Designing an antibody against a DUF5615 protein

The target is a DUF5615 domain-containing protein from Halobacteriales, possibly one domain of a longer chain. Its binding site spans helices, strands and loops, mixing acidic side chains with nonpolar patches.

Target sequence: MKLLCDEHVPPAVANALRGEGIDAASLSEELGSGTKDTDLLDYAAKREYIILTNDTDFVGETGHAGILYYDDQQVSPRELAGAIRNVDDRLPDEELVDRTLFVPDGWV

Starting antibody Fv: VH: EVQLQQSGPELVKPGASVKISCKASGYTFTKSFLHWVKQSHGKSLEWVGYTVLGIDKTGYNQKFKSKATLTLDNSSRTAYMELRSLTSEDSAVYYCVRTPQGALFSEFGYWGQGTTLTVSS VL: DIKMTQSPSSMYASLGERVTITCKASQGIRKFLSWFQQKPGKSPKTLIYRASNLADGVPSRFSGSGSGQDYSLTISSLEYEDMGIYYCLQDAKQPLTFGAGTKLELK

A model of the two together, with the target as the first chain:
């Protein structure tokens, strides 16, 4: 899977994802800081990025290649990266299109 | 085990409003979608919209946006559907439906028992 | 909105018979289709999700198949307890939409 981490994703999470062999890009590196949600969705959809976010505004929305939602108050970088590894192993990317999946719960 | 307990049957007059509840219980707090489904005449099923257990997010079928208001009390794990300006067309059984942990948006796993609404003049 | 055309609207079948119920979507739904069974006076029960995945506790005589616009539910050998109404649901595109149902009766 190709994963785009929004600017609120801690660097430790992005590093743990890369340690699991996941192609994780940072929004700030791709588009710069201060990017609007609508521009993020458009950028990710055109490049088939699945978005990793803690922003509730994305939950249940459509017009994207997939949303992985995590709660930043409960995130362990290692647990979250392992859960996302398990998602990538079990679900084809096409099954995430227009969908929200909550992580890490149910994927550990 | 996960259980969805809905409020009891309602008999109401046209023009009134009603609030139907759906309480989630049975396992540890997790984020999941909770959907509302209308069943007219014991056969016709229509999707009303959803709330998200654990966060403040709601989405609607546009057909129902002027009829229904979906809310959630996270502290009591209770979802609510308010139906307003009732007519006989609103007479139906209403279900709440929860997605399982780790499931996609509309993998319906757990159905409430249904709440019968009768609107009579 | 995606229209779901479910066939037949009703049918009779004998115990032990293979039964097939179909749903056709007005456009491709990428296997985002579920099947439900509803017995009289009861809530619907999920049988199949994502076109072909058997839900927990559902007997192995139930199976789902299909792709694109065309989907089927099959009961390999009909049992008395399988009477009821069967519905499909697409969840590829909001609003989510149901088929009109298939009533399955013995005999």
């Amino acid at each position: 899977m190709k994963l785009l981490c929004d600017e609120h994703v801690p660097p430790a999470v992005a590093n743990a994802l890369r340690g699991e062999g996941i192609d994780a890009a940072s929004l700030s590196e791709e588009l710069g800081s201060g990017t609007k949600d609508t521009d993020l969705l458009d950028y990710a959809a055109k490049r088939e990025y699945i978005i990793l976010t803690n922003d509730t505004d994305f939950v249940g929305e459509t017009g994207h290649a997939g949303i992985l939602y995590y709660d930043d108050q409960q995130v362990s970088p290692r647990e979250l990266a392992g859960a996302i590894r398990n998602v990538d192993d079990r679900l084809p990317d096409e099954e995430l299109v227009d969908r929200t999946l909550f992580v890490p719960d149910g994927w550990v | 085990e996960v259980q969805l307990q809905q409020s009891g049957p309602e008999l109401v007059k046209p023009g009134a409003s009603v609030k139907i509840s759906c309480k989630a219980s049975g396992y540890t707090f997790t984020k999941s979608f909770l959907h509302w489904v209308k069943q007219s005449h014991g056969k016709s099923l229509e999707w009303v919209g959803y709330t998200v257990l654990g966060i403040d997010k709601t989405g609607y079928n546009q057909k129902f946006k002027s009829k229904a208001t979906l809310t959630l009390d996270n502290s009591s794990r209770t979802a609510y559907m308010e139906l307003r300006s009732l007519t006989s067309e609103d007479s139906a059984v209403y279900y709440c439906v929860r997605t399982p942990q780790g499931a996609l948006f509309s993998e319906f796993g757990y159905w409430g028992q249904g709440t019968t609404l009768t609107v009579s003049s | 909105d995606i229209k779901m055309t479910q066939s037949p609207s009703s049918m009779y079948a004998s115990l032990g018979e293979r039964v097939t119920i179909t749903c056709k979507a007005s456009q491709g739904i990428r296997k985002f289709l579920s099947w439900f069974q509803q017995k009289p006076g009861k809530s619907p029960k999920t049988l199949i999700y994502r076109a072909s995945n058997l839900a927990d506790g559902v007997p192995s005589r139930f199976s789902g198949s299909g792709s694109g616009q065309d989907y089927s539910l099959t009961i390999s050998s009909l049992e008395y307890e399988d009477m009821g109404i069967y519905y499909c649901l697409q969840d590829a595109k909001q609003p989510l939409t149901f088929g009109a149902g298939t009533k399955l009766e013995l005999k």

Heavy and light chain residues carry the prefixes H: and L:, while target residues have none. Numbering runs sequentially along each chain. All structures and binding effects here are computed, not measured. Each variant is compared with the baseline, the best design so far.

What does H:Y50N do to the starting design? It is predicted to weaken binding greatly. H:Tyr50 only grazes Val59 and Gly60, and asparagine makes no steady contact. H:Phe33 also loses Thr100, and L:Gln94 loses its hydrogen bond to the Gly60 backbone, suggesting that the tyrosine supports its neighbors.

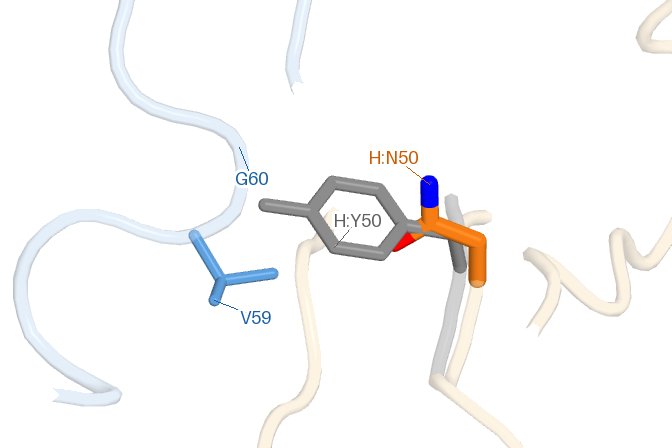
H:Y50N near Val59 and Gly60, with the old side chain gray, the new one orange and target residues blue. Only one of the repeated predictions is pictured each time, with dashes for its possible hydrogen bonds; the text counts only contacts that most of the models share.

How does H:F33L fare? It underperforms in silico. H:Phe33, in the first heavy loop, lies against Val59, Gly60, Thr100 and Phe102, while leucine keeps only Phe102. H:Phe105 picks up the other partners, but the L:Gln94 hydrogen bond disappears. A broad ring seems better suited to spanning this patch.

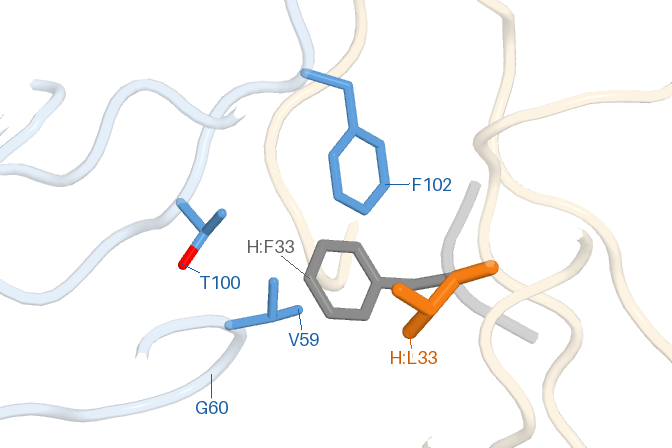
H:F33L with Val59, Gly60, Thr100 and Phe102.

What about H:Y50R + H:I55L + L:R30G? The predicted effect is strongly negative, with no reliable binding arrangement. The swaps put a charge beside Val59, reshape the side chain resting on Thr56, Val59 and Tyr69, and remove a salt bridge to Asp98. Their shares of the loss cannot be separated.

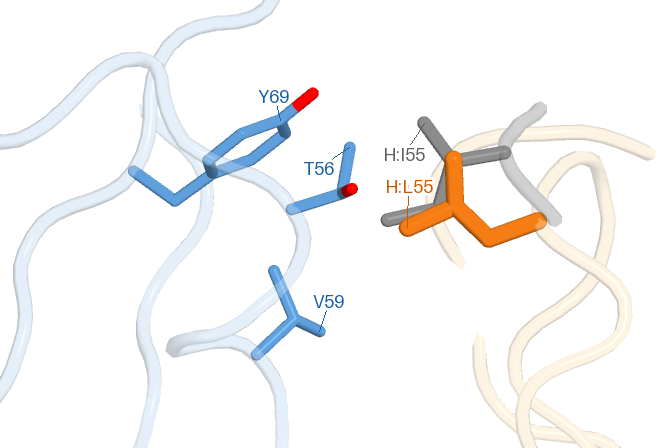
H:I55L with Thr56, Val59 and Tyr69.

What happens with H:F33E + H:F105R + L:F32M? The modelled interface deteriorates sharply, and the antibody's placement becomes uncertain. Aromatic rings vanish from the Phe102 patch, from beside Thr100, and from against Glu95 and Arg99. Putting charges where the heavy-chain rings sat is plausibly costly.

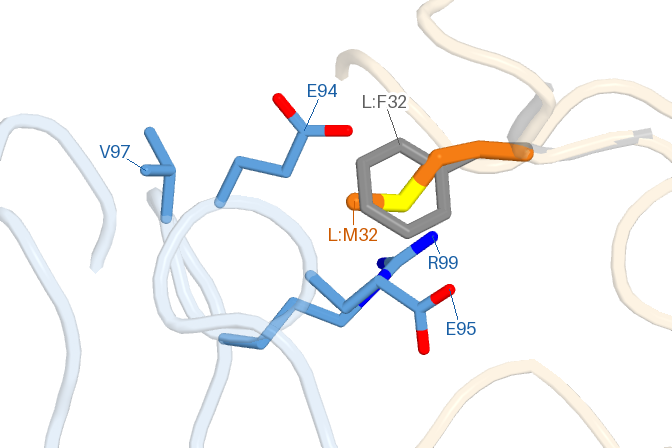
L:F32M, laid onto the earlier pose, with Glu94, Glu95, Val97 and Arg99.

What follows from H:F29A? It outperforms in silico and becomes the baseline. H:Phe29 has no steady target contact, whereas alanine brushes Asp105, and H:Phe105 gains contact with Gly60. These small changes hardly explain the gain, though the first heavy loop may settle differently.

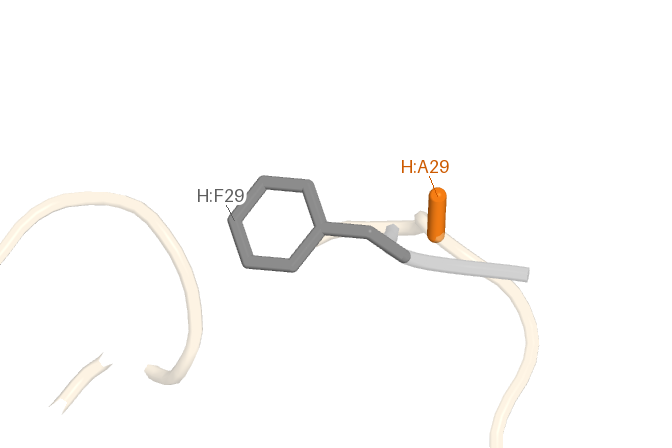
H:F29A, with no target residue close enough to draw.

How does L:A92P compare? It is predicted to weaken binding. In the third light loop, alanine lightly touches Asp98 and Arg99, and proline lightly touches Thr62 and Asp98. H:Lys31 and H:Lys57 actually gain hydrogen bonds, so the contacts leave this loss unexplained.

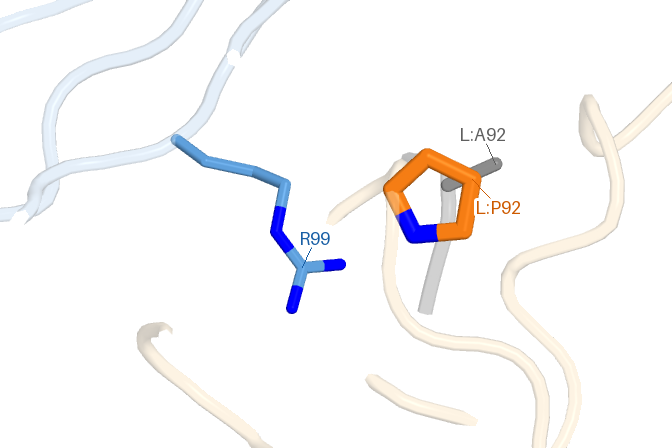
L:A92P beside Arg99.

What does H:G102N bring? The predicted effect is about neutral, so the baseline stays. Glycine in the third heavy loop skims Leu101 and Asp105 through Trp107. Asparagine sits against Gly106 and Trp107 and hydrogen-bonds to the Gly106 backbone, but H:Phe105 loses Gly60, perhaps cancelling the benefit.

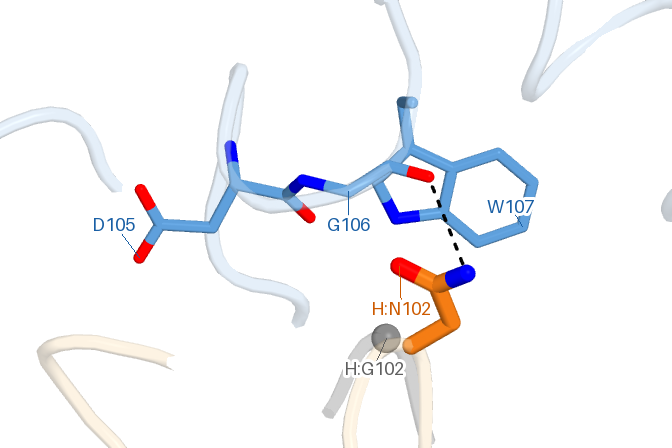
H:G102N with Asp105, Gly106 and Trp107.

And H:K57G + L:F32P + L:D91F? This variant badly underperforms in silico. H:Lys57's salt bridge to Glu61 and hydrogen bond to the Val59 backbone are gone, as are L:Asp91's salt bridge and backbone hydrogen bond with Arg99. L:Pro32 meets Asp98 instead of Glu95 and Arg99. The antibody shifts, bringing L:Arg50 near the like-charged Arg99, and new salt bridges elsewhere apparently cannot compensate.

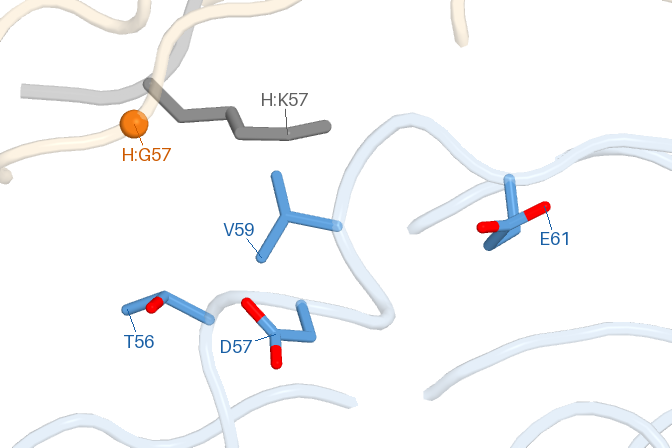
H:K57G with Thr56, Asp57, Val59 and Glu61.

Where does H:S106E + L:R30Y + L:A92R land? The predicted effect is negative. L:Arg92 takes over L:Arg30's contact with Val97 and salt bridge to Asp98, while L:Tyr30 rests against Glu94. H:Glu106 loses serine's light touch on Arg99, and the third heavy loop gives up contacts with Gly60 and Gly106. Relocating the salt bridge does not appear to offset those losses.

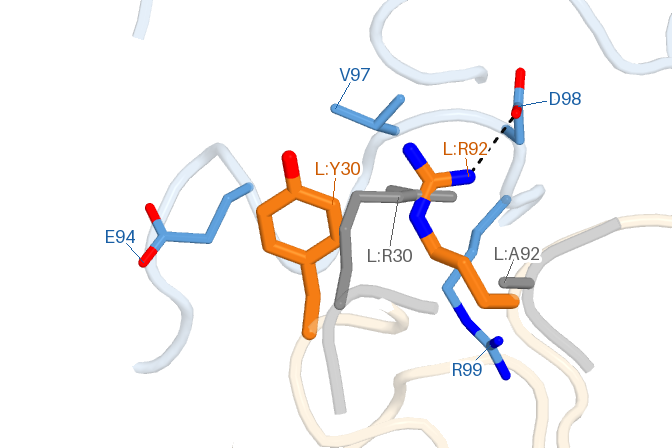
L:R30Y and L:A92R with Glu94, Val97, Asp98 and Arg99.

What is the effect of H:I55D? It is predicted to weaken binding severely, leaving no dependable model of the complex. H:Ile55, in the second heavy loop, nestles against Thr56, Val59 and Tyr69. Aspartate probably gives up favorable contact with water there, without a positive partner in return.

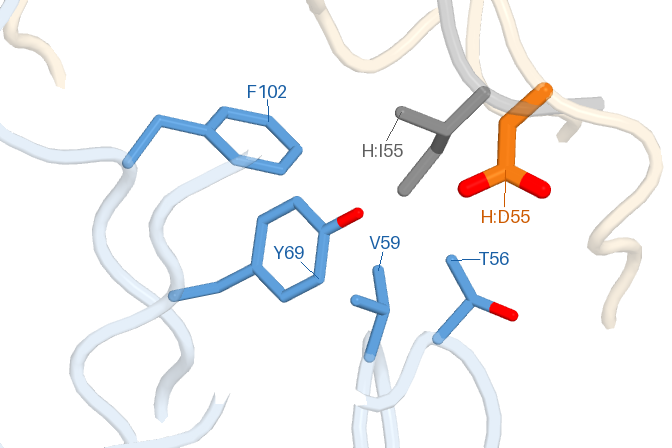
H:I55D with Thr56, Val59, Tyr69 and Phe102.

How about H:S32N + H:V52L + L:D91K? The modelled interface deteriorates drastically, with no trustworthy placement. Both heavy-chain swaps add bulk beside Phe102, and lysine replaces the acid that pairs with Arg99. Crowding and charge repulsion are both plausible causes.

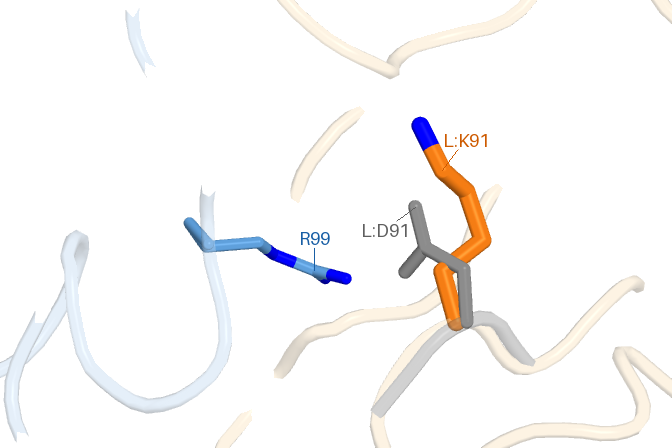
L:D91K, laid onto the earlier pose, beside Arg99.

What comes of H:T30F + H:I55V + L:F32Y? The variant is predicted to strengthen binding, and all its swaps enter the baseline. L:Tyr32 keeps phenylalanine's contact with Arg99 and adds hydrogen bonds to the backbone of Glu94, Glu95 and Val97, which seems a good fit for its hydroxyl. H:Phe30 extends threonine's Asp105 contact to Gly106, and H:Lys31 gains a salt bridge and backbone hydrogen bond with Asp105. H:Val55 loses Val59 but retains Thr56 and Tyr69. No swap can be credited alone.

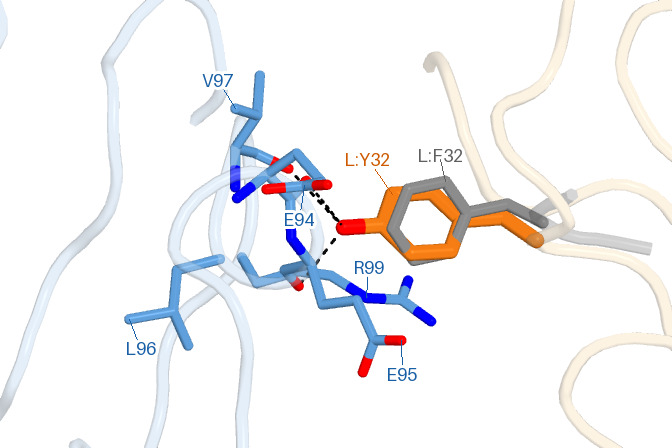
L:F32Y with Glu94, Glu95, Leu96, Val97 and Arg99.

How does H:E107L + L:R30N + L:A92P do? The modelled interface improves, making this the baseline. L:Pro92 fits against Thr62, Asp98 and Arg99, where alanine only grazed Asp98. L:Asn30 gives up the Asp98 salt bridge and brushes Glu94 and Val97, while L:Tyr32 and L:Arg50 gain packing with Val97 and Glu95, respectively. Neither H:Glu107 nor H:Leu107 steadily touches the target. Proline underperformed alone earlier, so either its value depends on context or the other swaps outweigh it.

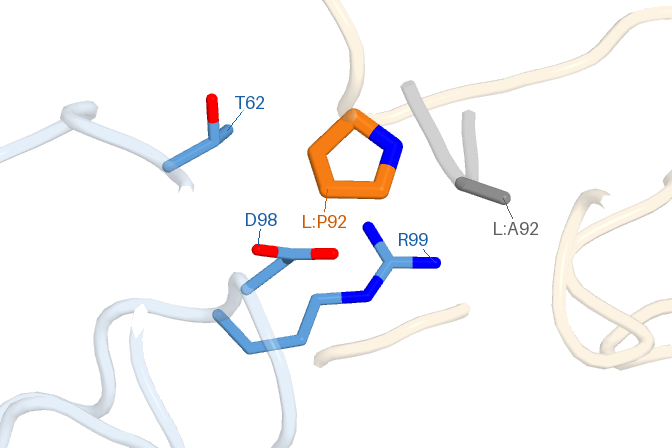
L:A92P with Thr62, Asp98 and Arg99.

What does H:V55S change? The predicted effect is strongly negative, and the complex can no longer be modelled with confidence. Serine is smaller and more polar than the valine lying against Thr56 and Tyr69. Together with the aspartate result, this suggests that the spot needs nonpolar bulk.

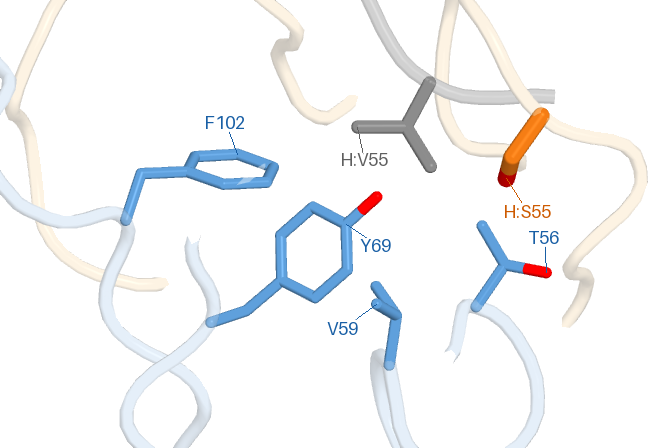
H:V55S with Thr56, Val59, Tyr69 and Phe102.

What about H:Q101K + L:N30L + L:D91Q? It underperforms in silico by a wide margin. H:Lys101 loses glutamine's light contacts with Phe102 and Asp105, and L:Leu30 merely grazes Glu94. Neutral L:Gln91 keeps neither the salt bridge nor the hydrogen bond with Arg99, and L:Tyr32 loses its bonds to Glu94 and Val97. The missing acid may loosen this whole region, though it is not tested alone.

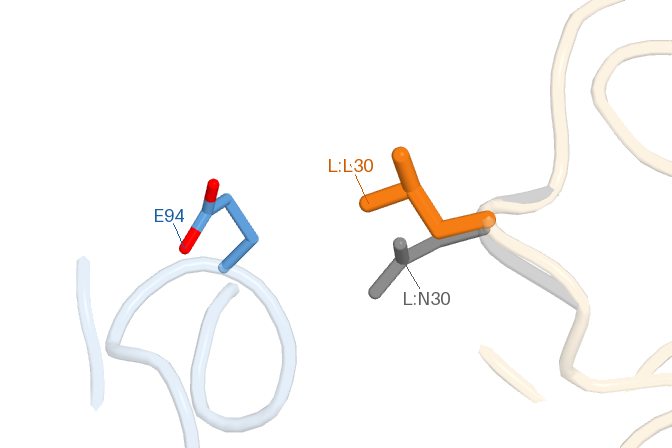
L:N30L beside Glu94, with the old binder laid onto the new pose.

And H:F30T + H:F33L + L:D91Y? The modelled interface deteriorates heavily, and no convincing arrangement emerges. The swaps remove the ring against Asp105 and Gly106, the ring spanning Val59 to Phe102, and Arg99's acidic partner. H:F33L was already unfavorable alone, and the others may compound it.

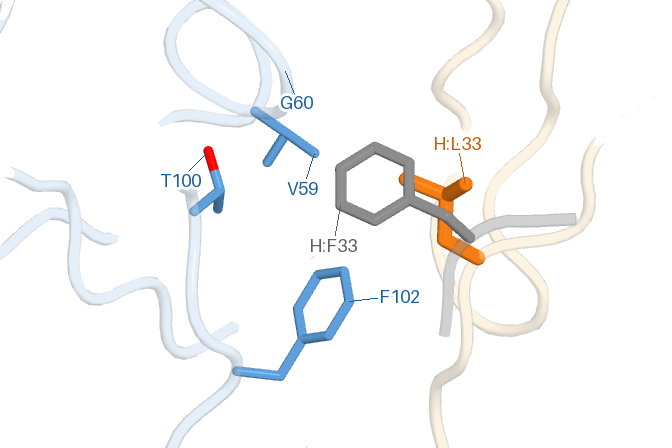
H:F33L with Val59, Gly60, Thr100 and Phe102.

The best design overall carries H:F29A + H:T30F + H:I55V + H:E107L + L:R30N + L:F32Y + L:A92P. It far outperforms the start in silico, with a confidently modelled interface.

Final sequence: VH: EVQLQQSGPELVKPGASVKISCKASGYTAFKSFLHWVKQSHGKSLEWVGYTVLGVDKTGYNQKFKSKATLTLDNSSRTAYMELRSLTSEDSAVYYCVRTPQGALFSLFGYWGQGTTLTVSS VL: DIKMTQSPSSMYASLGERVTITCKASQGINKYLSWFQQKPGKSPKTLIYRASNLADGVPSRFSGSGSGQDYSLTISSLEYEDMGIYYCLQDPKQPLTFGAGTKLELK

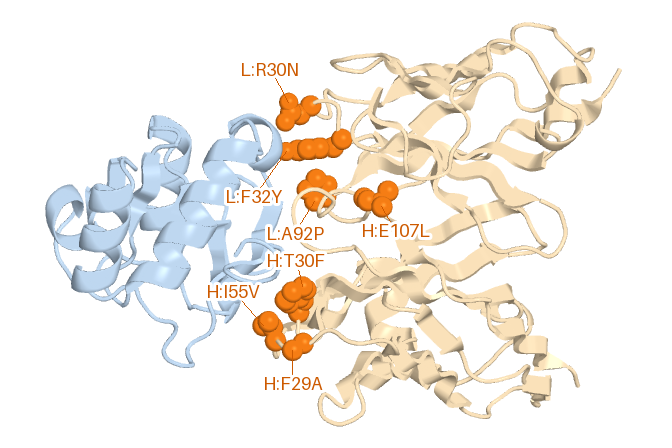
The final complex, with the target pale blue, the binder pale orange and side chains that differ from the start as orange spheres.

For this target, the predictions favor a nonpolar heavy-chain center: H:Phe33 across Val59, Gly60, Thr100 and Phe102, H:Val52 beside Phe102, and valine or isoleucine at H:55 against Thr56 and Tyr69. They also favor keeping H:Tyr50 despite its faint contact, and alanine over phenylalanine at H:29.

Around that center, the best model matches charges: H:Lys31 with Asp71 and Asp105, H:Lys57 with Glu61, L:Lys93 with Asp98, and L:Asp91 with Arg99. L:Tyr32 and L:Gln94 hydrogen-bond to the target's backbone, while H:Phe30, H:Phe105 and L:Pro92 add close packing. The support for L:Tyr32, H:Phe30 and L:Pro92 comes only from combined swaps.

The predictions argue against polar or charged residues at H:55, against losing the rings at H:33 or H:50, and against replacing L:Asp91, although that last swap always came with others.